Q: What is the target?

A: It is a GIY-YIG domain-containing protein from Caudoviricetes, possibly just one domain of it. The binder is a nanobody.

Q: These are the starting sequences, each numbered sequentially along its chain.

Target: MDSDSNAGVYVLRLEHGKWYVGYSADLAHRLDRHTRGGGAAGWTRTHKVLEVYAVVRGVGKDYEREATLSLMRQCGWENVRGAGWCCEYLAHPPKALRS

Binder: QVQLQESGGGLVQAGGSLKLSCTASGLTFKFYDMGWFRQIARKKREFVASIRALSGSTNYLDSVKGRFIISRDDAKNTLYLQMNSLKPEDTAVYYCAAVLGLYPELTEETFYYWGQGTQVTVSS

Predicted structure:
């Protein structure tokens, strides 16, 4: 596994028991943006970033999706966004949680 | 749905060996940190060994170091525990456990998916 990759998946711990999972081809730039509050909109504007909880390098969007669903199962789907579930409001749990 | 299924338990004499297997389905196995826990009668379930996704780094309960070997085969979605030089104190139900490989510490509280367990009995 390429641990020196600048690409990967990150997990942010947010205010109010909320979480965000993201993928970036440029982790350093993306994480700097999140921790400085730049470009905040929607979920990370409403729930400010408290910390970068985890960074997993050398993985792709399939990992991002699995991580988002895993956190939704553990923490509640209402409390987690990422991997295409980026709207502040979700009327229903994602269908993927049923599998 | 995610399922973990242990096998390979049984009765063995002290000093003997057993190899446990855990087959996983419903998850992308290579992304998951895996572990073995055991439940000794009337005691709390305790950590035995873990193996990280991706890096393959392992960790062991001190009392089993040098006797037990954890391994994984990502192509077969299977986790293993080779148990050598077994002692009566190793008698327990052994559980396979899994969690997505993103957590810094791997404790009983960290692992999310659990198997049903397999009994290992070591007679003196």
């Amino acid at each position: 596994m390429d641990s020196d990759s600048n690409a990967g998946v990150y997990v942010l711990r947010l205010e109010h028991g909320k979480w965000y999972v993201g993928y970036s081809a440029d982790l350093a730039h993306r994480l700097d943006r999140h921790t400085r509050g730049g470009g905040a909109a929607g979920w990370t504007r409403t729930h400010k970033v408290l910390e970068v909880y985890a960074v997993v390098r050398g993985v792709g969007k399939d990992y991002e999706r699995e991580a988002t669903l895993s956190l939704m199962r553990q923490c509640g789907w209402e409390n987690v966004r990422g991997a295409g579930w980026c709207c502040e409001y979700l009327a229903h749990p994602p269908k993927a949680l049923r599998s | 749905q995610v399922q973990l299924q242990e096998s390979g338990g049984g009765l063995v004499q002290a000093g003997g060996s057993l190899k446990l297997s855990c087959t996983a389905s419903g998850l992308t196995f290579k992304f998951y940190d895996m572990g073995w826990f055991r439940q000794i009668a009337r005691k709390k379930r305790e950590f035995v060994a873990s193996i990280r996704a991706l890096s393959g780094s392992t960790n062991y309960l001190d009392s089993v170091k040098g006797r037990f070997i954890i391994s994984r085969d990502d192509a077969k979605n299977t986790l293993y525990l080779q148990m050598n030089s077994l002692k009566p104190e190793d008698t327990a139900v052994y559980y396979c456990a899994a969690v997505l490989g993103l957590y810094p510490e791997l404790t009983e509280e960290t692992f999310y998916y659990w198997g049903q367990g397999t009994q290992v009995t070591v007679s003196s």

Where is the site?

A: It centres on a helical stretch of the target from Asp62 to Gln74, together with the strand residues Val11, Tyr53, Ala54 and Val56 and a few loop residues. All structures and outcomes here are computed predictions, not laboratory measurements.

Q: The first design combines F31Y in CDR1 with G101S in CDR3. Phe31 rests against target Asp62 and Tyr63, and Gly101 makes a backbone hydrogen bond to Tyr63. Does the pair undermine the starting interface?

A: No, it is predicted to build on it, and becomes the running best. Tyr31 keeps the packing and adds a hydrogen bond to Asp62, while Ser101 keeps the backbone bond. The new tyrosine hydroxyl may help, but neither substitution can be credited separately.

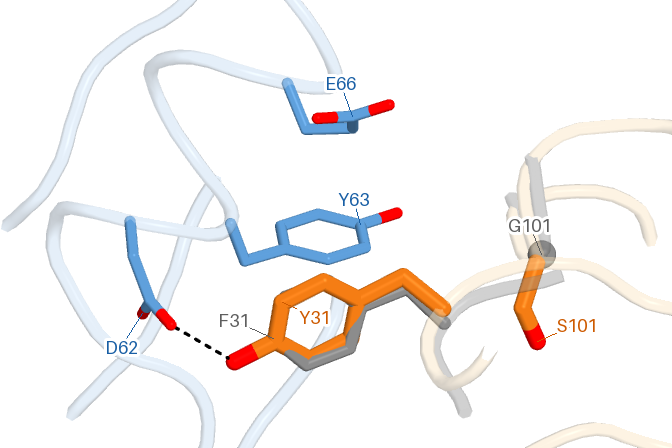
F31Y and G101S beside target Asp62, Tyr63 and Glu66, with old side chains gray, new ones orange and target residues blue. Dashes in these pictures mark polar contacts in a single prediction; the discussion ignores those that don't recur across predictions.

Q: Binder Tyr32, in CDR1, packs against target Glu66 and hydrogen-bonds to it. What does Y32R do to affinity?

A: It sharply reduces predicted affinity. No reliable binding pose emerges, so there are no new contacts to read. Opposite charge alone seems a poor replacement for the phenol ring.

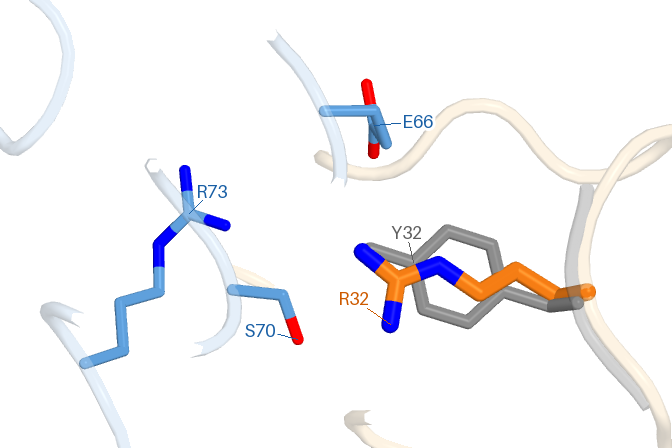
Y32R overlaid on the earlier design's pose, near target Glu66, Ser70 and Arg73.

Q: Should Y32K, replacing that same partner of Glu66, bind worse than the running best?

A: Yes, it is expected to bind far worse. Again the placement is uncertain. A flexible lysine probably cannot supply the flat packing surface of tyrosine.

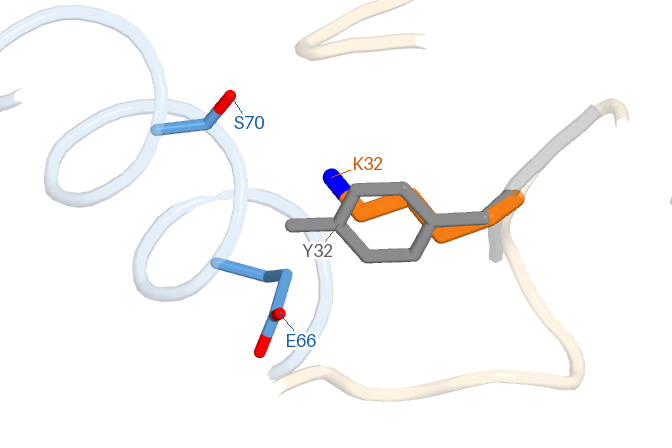
Y32K overlaid on the earlier design's pose, near target Glu66 and Ser70.

Q: In CDR3, Leu102 sits against target Val11 and Ala54. Does L102H undermine the interface?

A: Yes, the predicted interface is worse. His102 only grazes Tyr53, Ala54, Val56 and Tyr63, and binder Tyr103 loses its contacts with Tyr53 and Gln74. A polar ring likely suits this hydrophobic patch poorly.

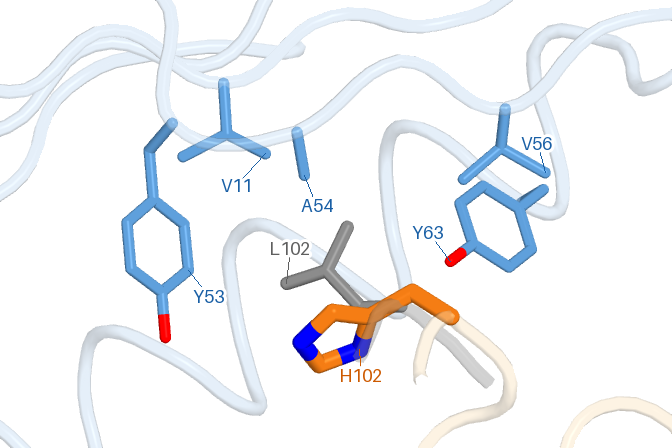
L102H among target Val11, Tyr53, Ala54, Val56 and Tyr63.

Q: Thr28 in CDR1 packs against target Glu66 and hydrogen-bonds to it through both backbone and side chain. How does T28V affect affinity?

A: It raises predicted affinity, giving a new running best. Val28 gives up the side-chain bond but keeps the backbone bond and packing, and binder Leu100 gains contact with Glu66. Valine is shaped like threonine, so fit may matter more here than the hydroxyl.

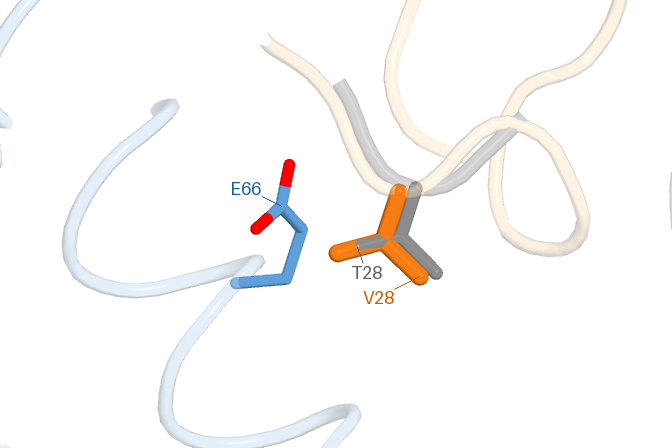
T28V next to target Glu66.

Q: Binder Tyr31 lies against target Asp62 and Tyr63. Should Y31I bind worse than the running best?

A: Yes, far worse in the prediction. Ile31 retains only Tyr63, and binder Val28 and Tyr32 lose their hydrogen bonds to Glu66. New CDR3 contacts with Ala67 and Ser70 do not compensate. The aromatic ring may help seat the whole of CDR1.

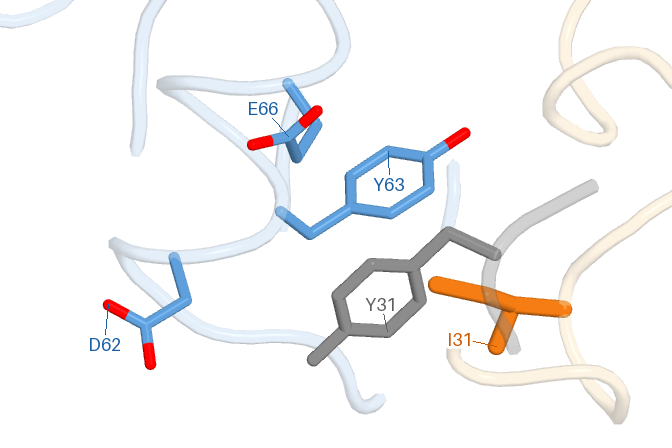
Y31I beside target Asp62, Tyr63 and Glu66.

Q: Tyr113 in CDR3 packs against target Arg73 and hydrogen-bonds to it. Does Y113W undermine that part of the interface?

A: No, it is predicted to keep pace, and the running best stands. Trp113 loses the hydrogen bond but lies against both Ser70 and Arg73, suggesting that either aromatic ring serves.

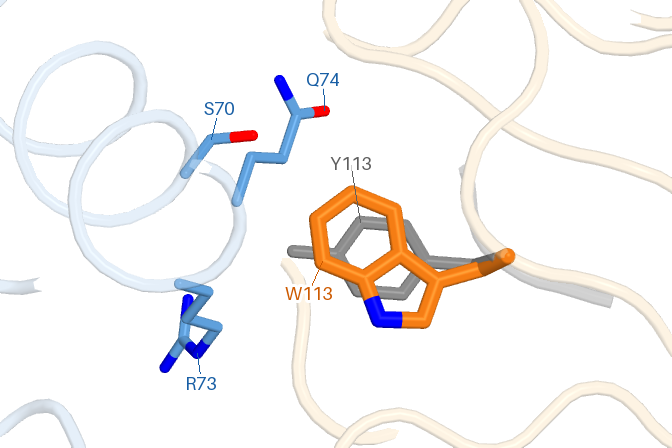
Y113W near target Ser70, Arg73 and Gln74.

Q: With Val28 now present, binder Tyr32 still packs and hydrogen-bonds with target Glu66. What does Y32K do to affinity in this setting?

A: Predicted affinity falls steeply. Lys32 does form a salt bridge with Glu66, but the binder shifts. Val28 loses its backbone bond to Glu66, Leu102 leaves Ala54, and Tyr103 trades Tyr53 for Gln74. The salt bridge apparently cannot replace the ring's positioning role.

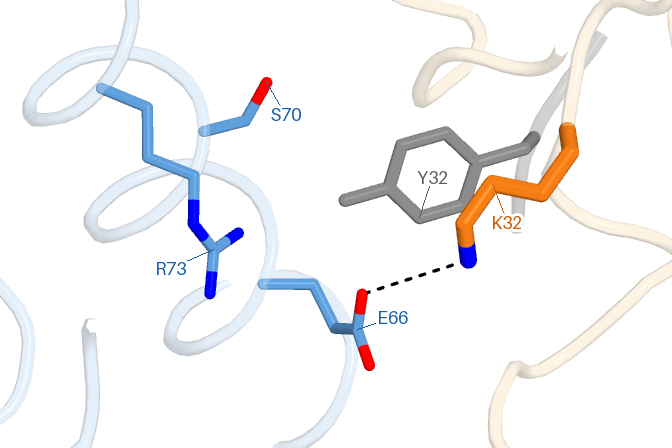
Y32K near target Glu66, Ser70 and Arg73.

Q: Lys30 in CDR1 has no lasting contact with the target. Should K30E bind worse?

A: No, it should bind about as well as the running best, which stays. Glu30 makes no stable contact either, which probably explains why reversing the charge matters so little.

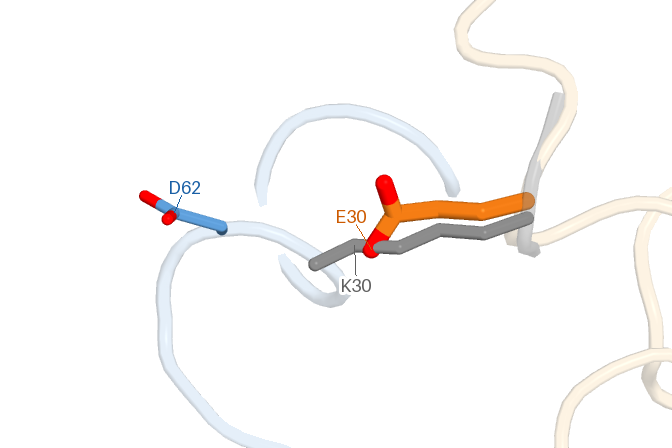
K30E with target Asp62.

Q: Another design pairs R52G with Y112K. Arg52 in CDR2 has no persistent target contact, while Tyr112 in CDR3 hydrogen-bonds to the backbone of target Arg73 and packs against Gln74. Does this undermine the running best?

A: Yes, it is predicted to be worse. Gly52 stays out of contact, and Lys112 keeps Gln74 but loses the hydrogen bond. Binder Leu54 gains Val59 while Leu102 loses Val11. The missing bond is a plausible cause, though glycine could also loosen CDR2.

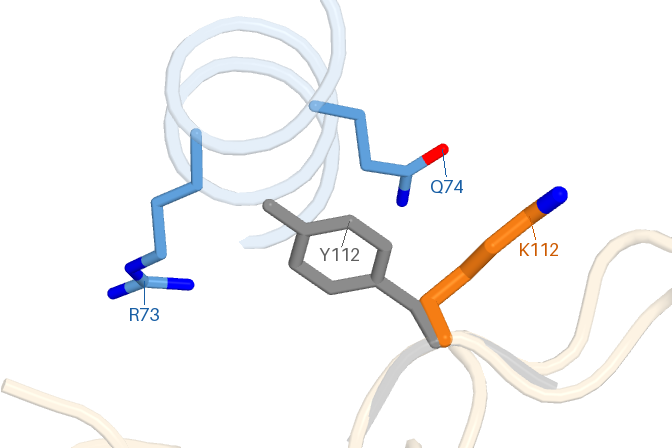
Y112K beside target Arg73 and Gln74.

Q: Back at binder Leu102, against target Val11 and Ala54, what does L102M do to affinity?

A: It raises predicted affinity, and this becomes the running best. Met102 packs against Tyr53 and Ala54. Unlike histidine it stays nonpolar, and its unbranched chain may follow the strand surface better than leucine does.

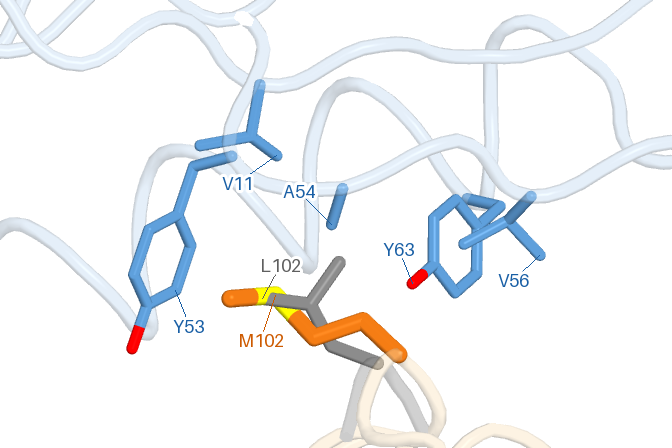
L102M among target Val11, Tyr53, Ala54, Val56 and Tyr63.

Q: Gly26 in CDR1 just brushes target Arg73. Should G26K bind worse than the running best?

A: No, the prediction is about level, so it is not kept. Lys26 is equally peripheral. Binder Tyr31 exchanges packing against Glu66 for a hydrogen bond to Asp62, with no evident net benefit.

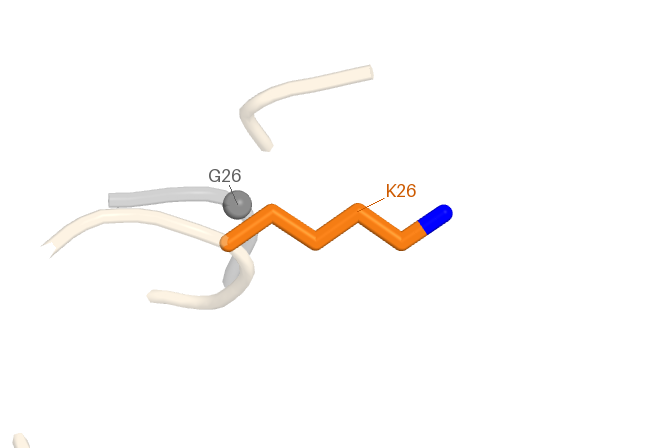
G26K, with no target residue close enough to be drawn.

Q: Leu100 in CDR3 rests on target Tyr63, Ala67 and Ser70. Does L100I undermine that packing?

A: No, it holds its own in the prediction, without displacing the running best. Ile100 covers the same residues plus Glu66, so this helix face seems to accept either aliphatic shape.

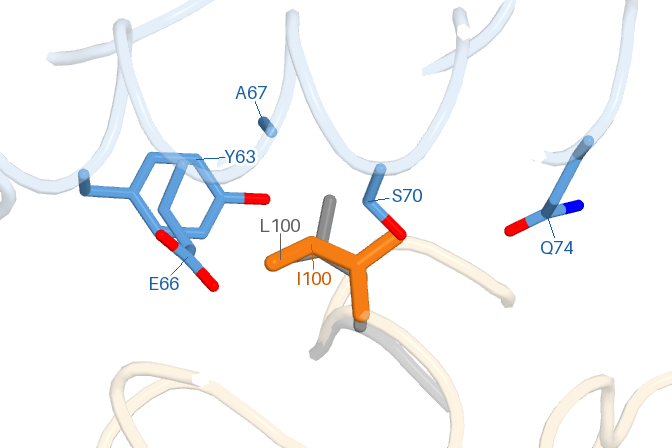
L100I against target Tyr63, Glu66, Ala67, Ser70 and Gln74.

Q: Leu27 in CDR1 only skims target Glu66. What does L27M do to affinity?

A: It leaves predicted affinity about the same, and leucine stays. Met27 also hardly reaches Glu66, so there is probably little to gain or lose directly.

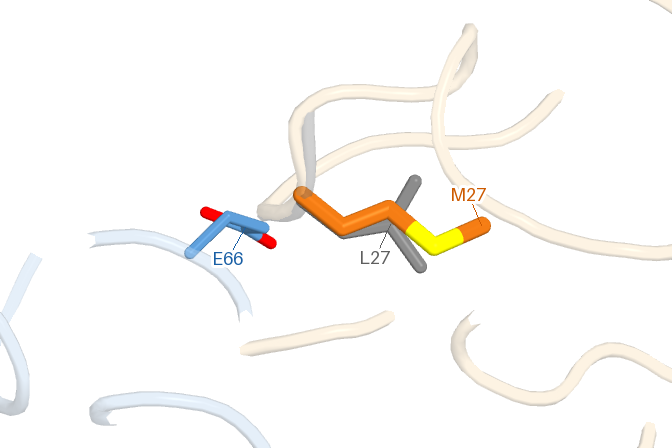
L27M near target Glu66.

Q: Consider L27F with Y112E. Binder Leu27 grazes target Glu66, and Tyr112 holds the Arg73 backbone and packs against Gln74. Should this bind worse?

A: Yes, it is expected to be far worse. Phe27 only brushes Glu66 and Arg73. Glu112 keeps Gln74 but, like lysine, loses the backbone hydrogen bond. That points toward Tyr112, although a bulkier residue at 27 could also disturb CDR1.

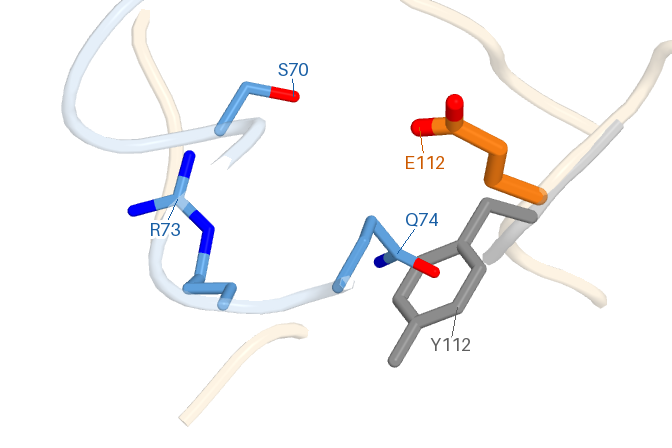
Y112E near target Ser70, Arg73 and Gln74.

Q: L27Y comes together with Y31T. Binder Leu27 is marginal to target Glu66, while Tyr31 packs against Asp62, Tyr63 and Glu66. Does the pair undermine the running best?

A: Yes, severely in the prediction. Tyr27 finds no consistent contact, Thr31 keeps only Tyr63, and the binder shifts. Val28 loses Glu66 and Val2 loses Arg73, while CDR3 picks up Ala67 and Ser70. The resemblance to Y31I suggests the lost ring matters, but Tyr27 may contribute.

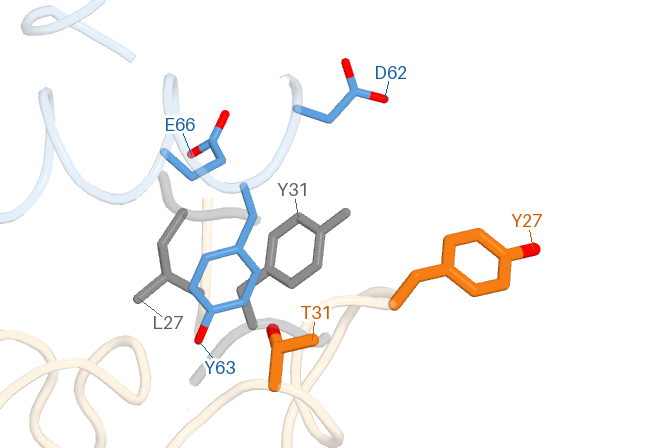
Y31T and L27Y near target Asp62, Tyr63 and Glu66.

Q: Leu54 in CDR2 lightly touches target Met1 and Val59. What does L54R do to affinity?

A: Predicted affinity is about unchanged, so the running best remains. Arg54 hydrogen-bonds to the backbone of Arg57 and Gly58 and packs against Val59. Binder Tyr31 and Tyr113 gain bonds to Asp62 and Ser70 respectively, while Tyr31 loses Glu66. The contacts do not explain why this brings no gain.

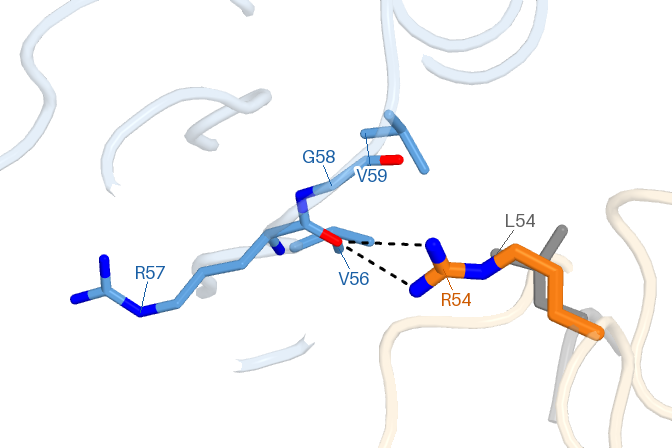
L54R beside target Val56, Arg57, Gly58 and Val59.

Q: Which design is best overall?

A: The one carrying T28V, F31Y, G101S and L102M. It is predicted to bind far better than the start, with a confidently modelled interface.

Final binder: QVQLQESGGGLVQAGGSLKLSCTASGLVFKYYDMGWFRQIARKKREFVASIRALSGSTNYLDSVKGRFIISRDDAKNTLYLQMNSLKPEDTAVYYCAAVLSMYPELTEETFYYWGQGTQVTVSS

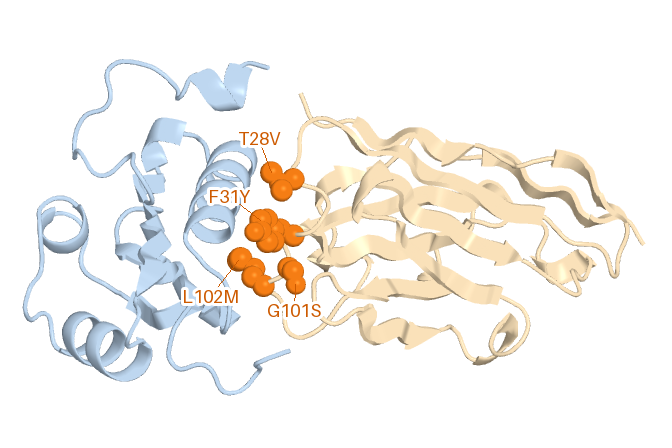
The final complex, with the target pale blue, the binder pale orange and side chains that differ from the start as orange spheres.

Q: What does this target want from a binder?

A: The predictions favor close packing along the helix. In CDR1, that means an aromatic ring at 31 against target Asp62 and Tyr63, tyrosine at 32 against Glu66, and valine at 28 with its backbone bonded to Glu66.

In CDR3, they favor leucine or isoleucine at 100, a backbone bond from 101 to target Tyr63, and methionine at 102 alongside Tyr103, both against target Tyr53. Near target Arg73, tyrosine or tryptophan suits 113, and Tyr112 looks worth keeping, though it is only ever replaced alongside another substitution.

They disfavor a positive charge at 32, histidine at 102 and smaller branched side chains at 31. Designs with a charged 112 or an aromatic 27 also fare worse, with the cause unresolved. The substitutions at peripheral positions 26, 30 and 54 make little predicted difference, even when they add hydrogen bonds.